# Fitting an antibody to a DUF1330 domain-containing protein

How does an antibody cover a surface where greasy side chains sit beside charged ones? This site, on a bacterial DUF1330 domain-containing protein, mixes leucine, valine and proline with glutamates along helices, while nearby loops add a tyrosine and an aspartate. Burying nonpolar surface is generally favorable, but a polar group stripped of water needs a new partner.

The target sequence: MDVVNHLYPTQSRITALLADDSADRVVMLNLLKFRDKAEYPDGRASDLSGREAYNLYGTAMKAIVENNGGRVVFGGDIASTVIGEVGQLWDTCVLVEYPSAAAFATLVVSPEVLEAGVHRAAGLEGQLLLRVAQRDAILS

The starting antibody Fv, with heavy and light chains: VH: QVQLVQSGAEVKKPGASVKVSCKAFGYTFIVYIIHWVRQAPGQGLEWVGWIVPEMGITNYAQKFQGRVTMTRDTSISTAYMELSRLRSDDTAVYYCARDASPKSPDLIWGQGTMVTVSS VL: DIQMTQSPSSVSASVGDRVTIACRASESISNKLNWYQQRPGKAPQLLIYAASKLESGVPSRFSGSGSGTDFTLTINSLQPEDFATYYCQQDYTLPWTFGGGTKLEIK

The predicted pose of the binder on its target:
């Protein structure tokens, strides 16, 4: 099974999220792989590592999420693989809760997030982003 | 110095397609949404859709779903709008416009591109 | 979609007059209303954003007011260059929607 990291959702996936009528809260599982050095897409010079550049985005995004009814549930560095094999391990795992799938999709294309997103683009080599539906029987 | 420069006027026959370009100068292209708006002769302004240049994600007005495609080339800071299966009522001036953001509230419009569809 | 209703559709006025143009949204758009001036053959030019804030370089004879659903553009002491078509536009939600326009003509 091949794992392919990307930087951005496909058109069909973001469109489906925007059209989602569910009021259920959603958790987004982020598996993040950082660049060694920041590479800003606008060509600006930077001495930051990929992680340092991403953290500028992460700080801004945490505030934005909290102001829009969400929260950061968990963040931590991925230390090792315990079961399974991947070709290249991600650096960091972040769980973020949003009021709904549509709220998430609306927020990530908002001007405020897009402006902060230059730092994300500079720092992130790629990721998986997985939509997780919380089940009460497991996490109640 | 912030500006959007659009491609030149086009004359098309019904059933053809047209692709209009919009090149950005003087700002960081990828962090602003680009809107496309048209104006038929003697008529008001009508929104066609937008593109997020960094992601390539688009949203089209329902009227244009299935006939419009918006794209961009971030390496040359250029957005594109292609409209297919042209009809005479697609005759209009087509504008690109850069959206505002929290740090740059200015709305910037291109000069417009006249597209004439004649049988 | 949020409908924007502009009135009047046209007005005749003289240099030096005061003109008021109204714009109504079909639902609340907070202060997310822009006013544009458009001369024939030219792109729209932003005059007012956020209902009441003048764009850089716009003369102080232009002013905007309102919030929620009812908005007004006022032009004090009309000048020859003010004879144009004026549009309101909401940027509260997509799609962007525009008023039908108000053509300001010289009497």
């Amino acid at each position: 099974m091949d794992v392919v990291n990307h930087l951005y959702p496909t058109q069909s996936r973001i469109t489906a999220l925007l059209a989602d009528d569910s009021a259920d809260r959603v958790v987004m599982l982020n598996l993040l792989k950082f660049r060694d050095k920041a590479e800003y897409p606008d060509g600006r010079a930077s001495d930051l590592s990929g992680r340092e550049a991403y953290n500028l985005y992460g700080t801004a995004m945490k505030a934005i999420v909290e102001n829009n009814g969400g929260r950061v549930v968990f963040g931590g560095d991925i230390a090792s693989t315990v079961i399974g094999e991947v070709g290249q391990l991600w650096d960091t795992c972040v769980l973020v809760e949003y009021p709904s799938a549509a709220a998430f999709a609306t927020l990530v294309v908002s001007p405020e997030v897009l402006e902060a997103g230059v730092h994300r683009a500079a720092g992130l080599e790629g990721q998986l982003l997985l939509r997780v539906a919380q089940r009460d029987a497991i996490l109640s | 110095q912030v500006q959007l420069v659009q491609s030149g006027a086009e004359v098309k026959k019904p059933g053809a397609s047209v692709k209009v370009s919009c090149k950005a100068f003087g700002y960081t292209f990828i962090v602003y949404i680009i809107h496309w708006v048209r104006q038929a002769p003697g008529q008001g302004l009508e929104w066609v859709g937008w593109i997020v240049p960094e992601m390539g994600i688009t949203n089209y007005a329902q009227k244009f779903q299935g006939r419009v495609t918006m794209t961009r080339d971030t390496s040359i800071s250029t957005a594109y709008m292609e409209l297919s299966r042209l009809r005479s009522d697609d005759t209009a001036v087509y504008y690109c416009a850069r959206d505002a953001s929290p740090k740059s509230p200015d709305l910037i419009w291109g000069q417009g591109t006249m597209v004439t569809v004649s049988s | 979609d949020i409908q924007m209703t502009q009135s009047p559709s046209s007005v005749s006025a003289s240099v030096g007059d005061r003109v008021t143009i109204a714009c109504r949204a079909s639902e609340s758009i907070s202060n997310k209303l822009n006013w544009y001036q458009q001369r024939p053959g030219k792109a729209p030019q932003l005059l007012i954003y956020a209902a009441s804030k003048l764009e850089s370089g716009v003369p102080s004879r232009f002013s905007g007011s309102g919030s929620g659903t009812d908005f007004t553009l006022t032009i004090n002491s009309l000048q020859p260059e003010d004879f144009a078509t004026y549009y309101c536009q909401q940027d509260y939600t997509l799609p962007w929607t525009f008023g039908g326009g108000t053509k300001l003509e010289i009497k």

All structures and binding changes here are predictions, not measurements. Numbering runs sequentially along each chain and follows no antibody scheme. Each candidate is built on, and compared with, the best design so far, called the baseline.

## 1. Heavy M55I + A100S

Heavy M55I + A100S is predicted to impair binding greatly. In the baseline, heavy M55 in CDR-H2 rests against target Y8, and heavy A100 in CDR-H3 grazes target P111. The candidate cannot be placed reliably on the target. Branching at 55 or added polarity at 100 could be responsible, but the pair does not separate them.

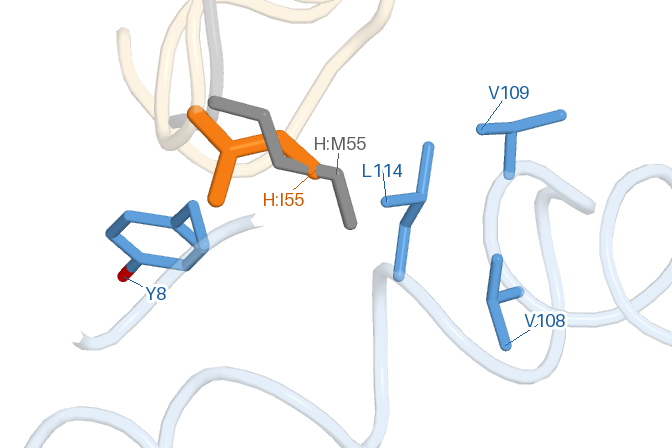
Heavy M55I laid onto the earlier pose, with the old side chain gray, the new one orange, and target Y8, V108, V109 and L114 blue. Dashes in these pictures mark polar contacts in a single prediction; the discussion ignores those that don't recur across predictions.

## 2. Heavy I33A

Heavy I33A is predicted to impair binding severely. The CDR-H1 isoleucine lies against target L114, a pairing of two hydrocarbons. With alanine, no dependable binding arrangement emerges, plausibly because a methyl group is too short to cover the leucine.

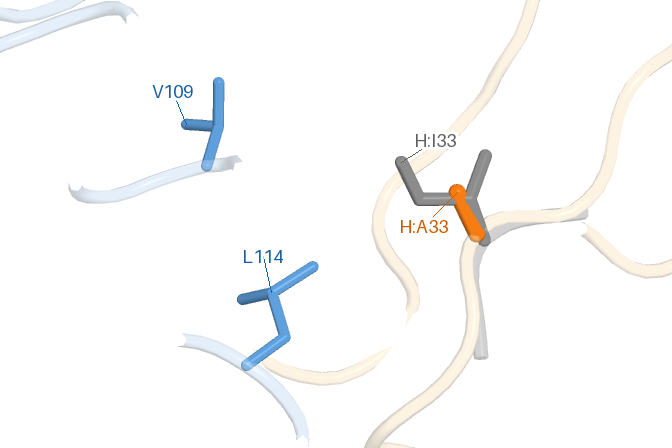
Heavy I33A beside target V109 and L114.

## 3. Heavy Y32N + I33P

Together, heavy Y32N + I33P are predicted to impair binding sharply. Heavy Y32 only brushes target E115, while heavy I33 covers target L114. The new geometry is uncertain. Proline restricts the backbone and removes its NH, so it may distort CDR-H1, though losing the aromatic ring could also matter.

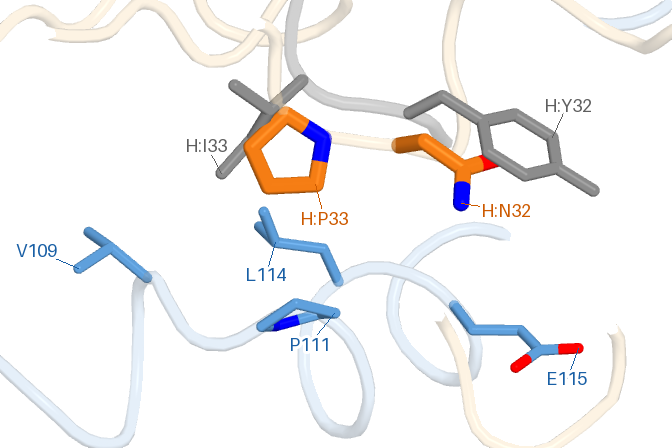
Heavy Y32N + I33P with target V109, P111, L114 and E115.

## 4. Heavy E54Q

Heavy E54Q is predicted to improve binding. The CDR-H2 glutamate touches target Y8 and hydrogen-bonds to it. Glutamine gives up that bond but keeps the contact, settles against target L114 and G117, and hydrogen-bonds to the L114 backbone. Unlike a carboxylate, its amide can donate a hydrogen to a backbone carbonyl, which probably explains the fit.

Elsewhere, target E115 trades a hydrogen bond with heavy S101 for a salt bridge with heavy K103. This candidate becomes the baseline.

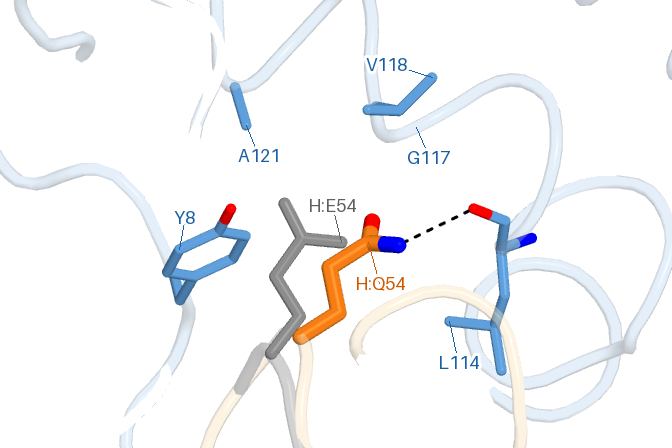
Heavy E54Q among target Y8, L114, G117, V118 and A121.

## 5. Heavy G56L

Heavy G56L is predicted to leave binding essentially unchanged. Glycine and leucine alike only skim target Q11 from CDR-H2, so the added hydrocarbon seems to find little to bury. The baseline keeps glycine.

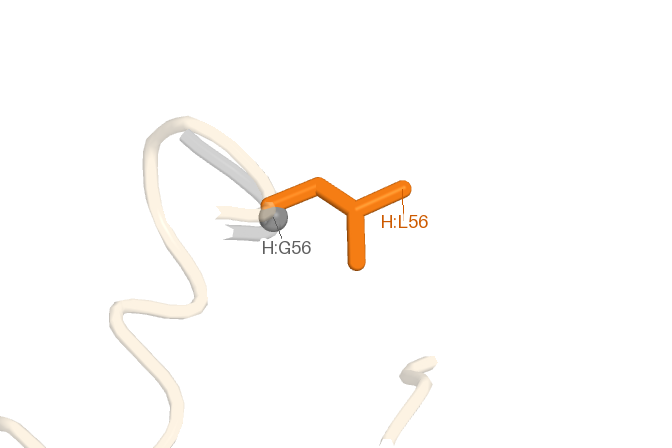
Heavy G56L, with no target residue near enough to draw.

## 6. Heavy Q54T

Heavy Q54T is predicted to impair binding greatly. Glutamine spans target Y8, L114 and G117, whereas the threonine candidate has no trustworthy placement. Threonine is polar too, but it is probably too short to reach the target L114 backbone, and its branch may crowd the loop.

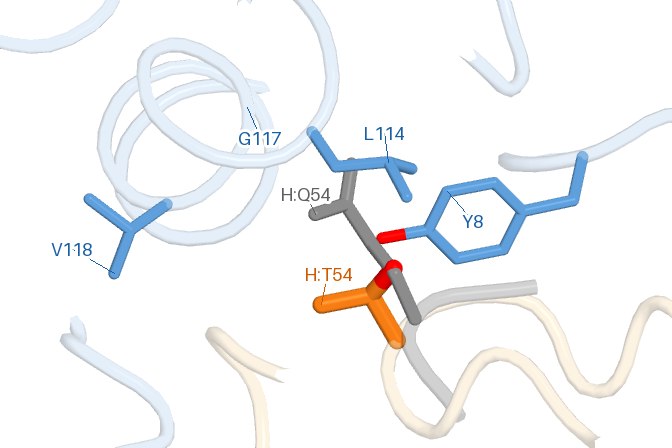
Heavy Q54T laid onto the earlier pose, near target Y8, L114, G117 and V118.

## 7. Heavy V31A

Heavy V31A is predicted to improve binding. Valine in CDR-H1 presses on target L114 and E115, while alanine lightly touches these and target V118. Heavy T28 now reaches V118 as well, although the salt bridge from heavy K103 to target E115 disappears.

A smaller side chain may let the loop sit more comfortably against the helix, so a close contact is not necessarily a useful one. The edit joins heavy E54Q in the baseline.

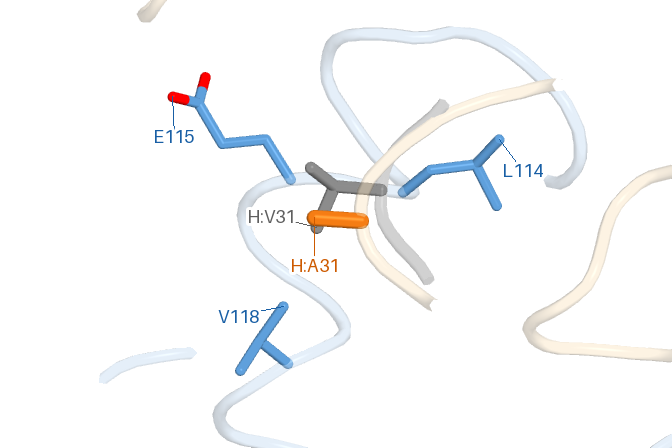
Heavy V31A facing target L114, E115 and V118.

## 8. Heavy A100Y + P102A

The CDR-H3 pair heavy A100Y + P102A is predicted to improve binding. Tyrosine at 100 has only the glancing contact with target P111 that alanine has. Proline at 102 lies against target P111 and E112; its replacement keeps the E112 contact and forms a backbone hydrogen bond to target E115. Heavy Y32 also takes over from heavy K103 in leaning on E115.

Alanine has the backbone NH that proline lacks, a suitable donor for a carboxylate. That is an appealing explanation, but neither edit is tested alone. Both enter the baseline.

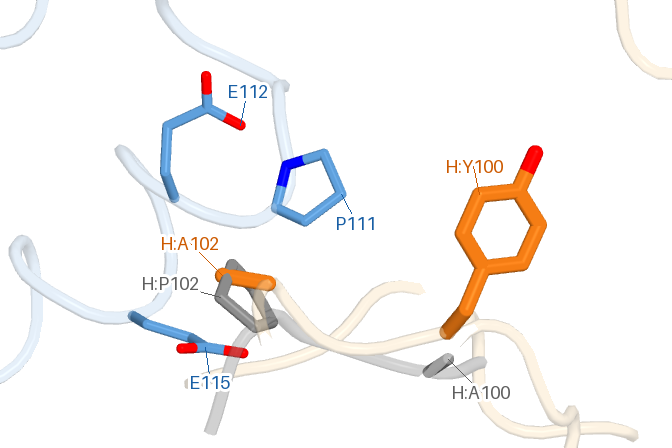
Heavy A100Y + P102A with target P111, E112 and E115.

## 9. Heavy D99Y

Heavy D99Y is predicted to impair binding. The aspartate grazes target P111, the tyrosine finds no consistent partner on the target, and heavy Y32 loses its contact with target E115. The effect may be indirect, with aspartate helping to organize CDR-H3 and its neighbors.

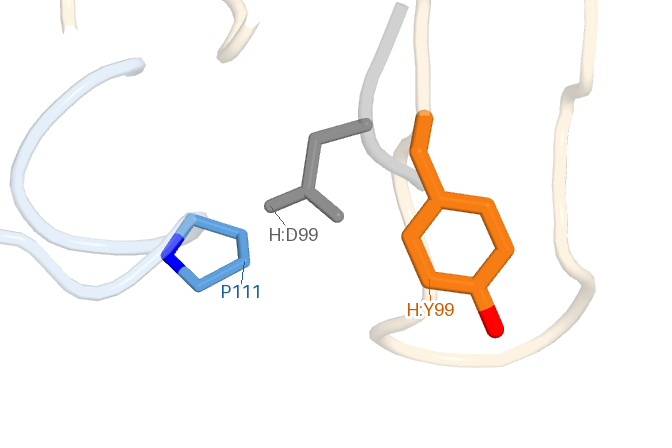
Heavy D99Y near target P111.

## 10. Heavy A31G + Q54W

Combining heavy A31G + Q54W is predicted to impair binding severely. Heavy A31 lightly touches the target helix, and heavy Q54 bonds to its backbone at L114. The candidate yields no reliable complex. Glycine may loosen CDR-H1 and tryptophan may be too bulky, but this comparison cannot apportion the loss.

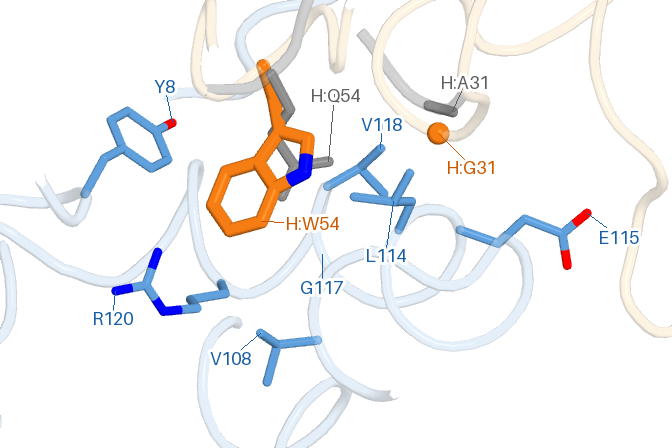
Heavy A31G + Q54W with target residues including Y8, L114, E115, G117 and V118.

## 11. Light K32N

Light K32N is predicted to impair binding. Neither lysine nor asparagine at this CDR-L1 position maintains contact with the target. The edit removes a positive charge, but the contacts do not explain the result.

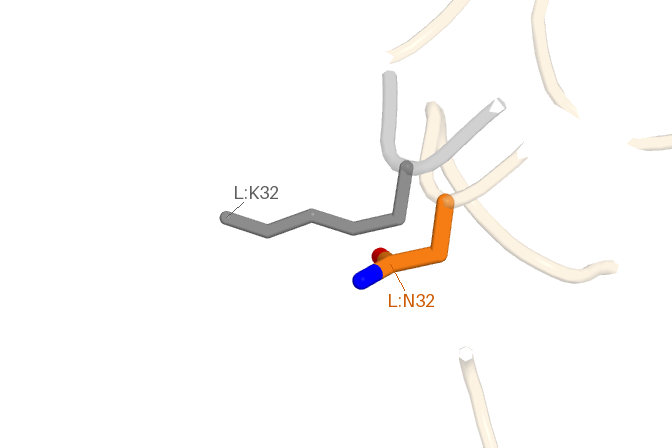
Light K32N, with no target residue close enough to show.

## 12. Heavy Q54W

On its own, heavy Q54W is predicted to impair binding greatly. Glutamine's fit against target Y8, L114 and G117 gives way to an unresolved arrangement. The rigid indole presumably cannot occupy the space that suits a slender amide. This edit suffices for a loss like that of candidate 10, leaving the effect of heavy A31G unknown.

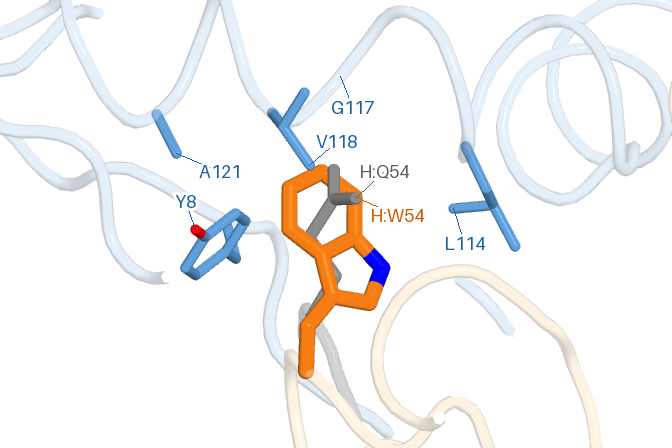
Heavy Q54W beside target Y8, L114, G117, V118 and A121.

## 13. Heavy M55H

Heavy M55H is predicted to impair binding sharply. Histidine retains methionine's contact with target Y8 and adds target V108. Meanwhile, target E115 regains its hydrogen bond with heavy S101 and loses its contact with heavy Y32.

These shifts hardly account for so large a loss. A polar ring may suit this largely nonpolar patch less well than a flexible thioether does. A preference for methionine would also fit candidate 1.

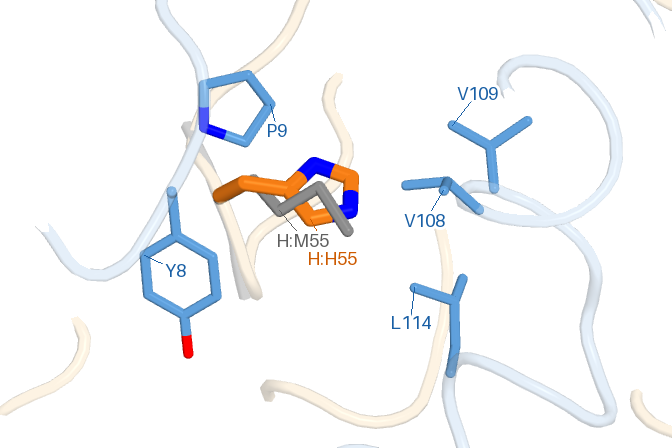
Heavy M55H among target Y8, P9, V108, V109 and L114.

## 14. Heavy Q54E

The reversal, heavy Q54E, is predicted to impair binding. Glutamate recovers its hydrogen bond to target Y8 but loses target L114 and G117, including the backbone bond. Heavy T28 also leaves target V118. New contacts from heavy V52 to target V109 and from heavy Y100 to target P111 apparently do not compensate. As in candidate 4, the neutral donor seems the better match.

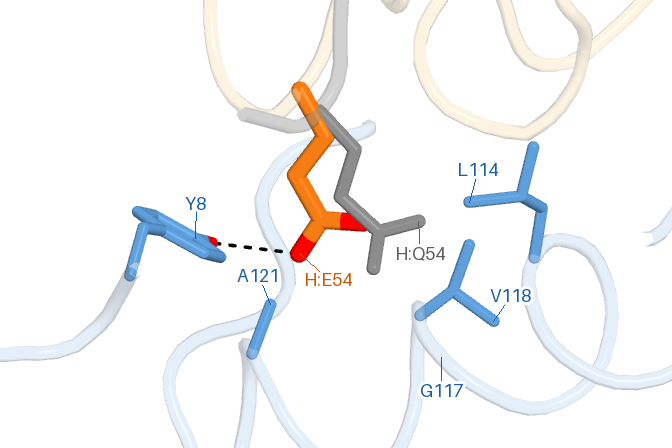
Heavy Q54E with target Y8, L114, G117, V118 and A121.

## 15. Heavy Y32E + S101T

Heavy Y32E + S101T is predicted to impair binding severely. In the baseline, heavy Y32 rests on target E115, and heavy S101 brushes target P111 and E115. The candidate's contacts cannot be assigned with confidence. Repulsion between glutamates is a reasonable suspicion, although threonine's extra methyl may contribute.

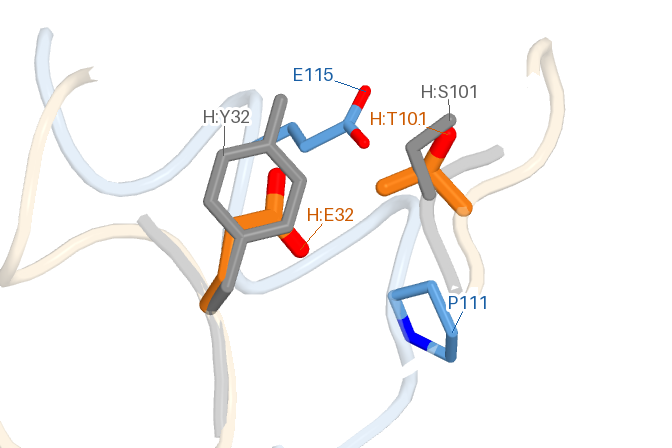
Heavy Y32E + S101T laid onto the earlier pose, near target P111 and E115.

## 16. Heavy Y32F + Q54S

The pair heavy Y32F + Q54S is predicted to impair binding. Phenylalanine preserves the ring's contact with target E115. Serine keeps only target Y8, losing target L114, G117 and the backbone bond, while heavy M55 gains target P9. The contacts point toward serine's short reach, though the missing tyrosine hydroxyl cannot be excluded.

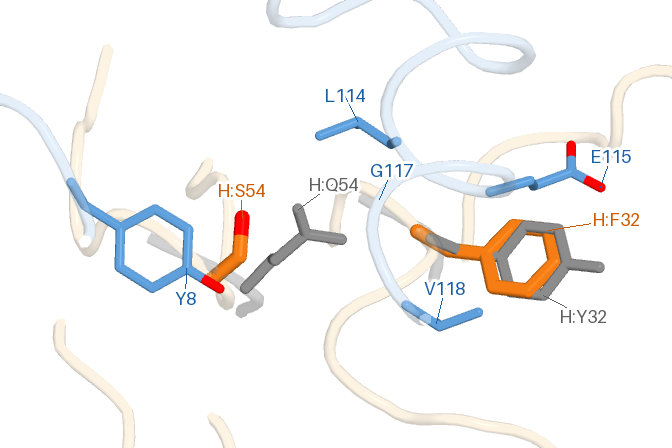
Heavy Y32F + Q54S with target Y8, L114, E115, G117 and V118.

## 17. Heavy Y32M + T58E

Heavy Y32M + T58E is predicted to impair binding greatly. Methionine gives up tyrosine's contact with target E115 and merely grazes target L114. In CDR-H2, heavy T58 hydrogen-bonds to target Q11 through both backbone and side chain, whereas glutamate keeps only the backbone bond. Either loss, or both, could underlie the outcome.

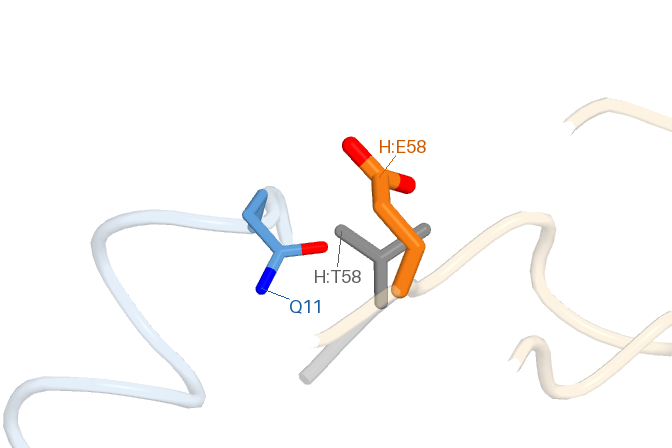
Heavy T58E beside target Q11.

## What this target wants

Candidate 8 is the best overall. It carries heavy V31A + E54Q + A100Y + P102A and is predicted to bind far better than the starting antibody.

Its sequence: VH: QVQLVQSGAEVKKPGASVKVSCKAFGYTFIAYIIHWVRQAPGQGLEWVGWIVPQMGITNYAQKFQGRVTMTRDTSISTAYMELSRLRSDDTAVYYCARDYSAKSPDLIWGQGTMVTVSS VL: DIQMTQSPSSVSASVGDRVTIACRASESISNKLNWYQQRPGKAPQLLIYAASKLESGVPSRFSGSGSGTDFTLTINSLQPEDFATYYCQQDYTLPWTFGGGTKLEIK

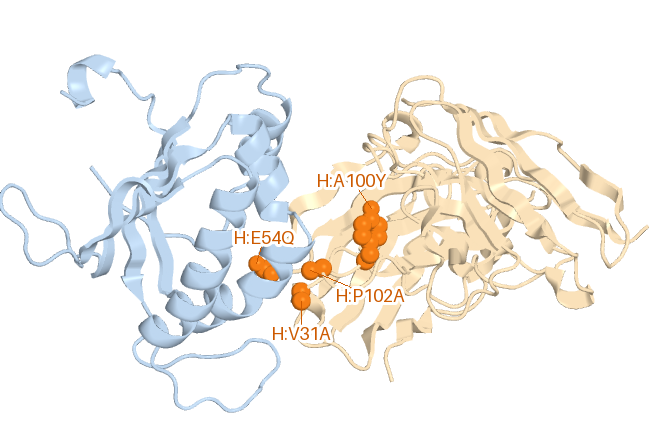
The whole final complex, with the target pale blue, the binder pale orange, and side chains that differ from the start as orange spheres.

The heavy chain carries the modelled interface. Around target L114 and Y8, the predictions favor nonpolar bulk at heavy I33, flexible methionine at heavy 55, and glutamine at heavy 54, whose amide reaches the target backbone. Near target E115, they favor alanine over valine at heavy 31. Paired edits suggest, less firmly, an aromatic ring at heavy 32, a free backbone NH at heavy 102 alongside heavy Y100, and a hydroxyl at heavy 58 for target Q11.

Other contacts are untested by edits: heavy T28 meets target D42 and V118, heavy I30 meets target P41 and V118, heavy V52 meets target L114, and heavy I57 meets target I14.

The predictions disfavor short, bulky or acidic replacements at heavy 54, alanine at heavy 33, histidine at heavy 55, and probably a negative charge facing target E115. They also favor keeping heavy D99 and light K32, even though these make little or no direct contact with the target.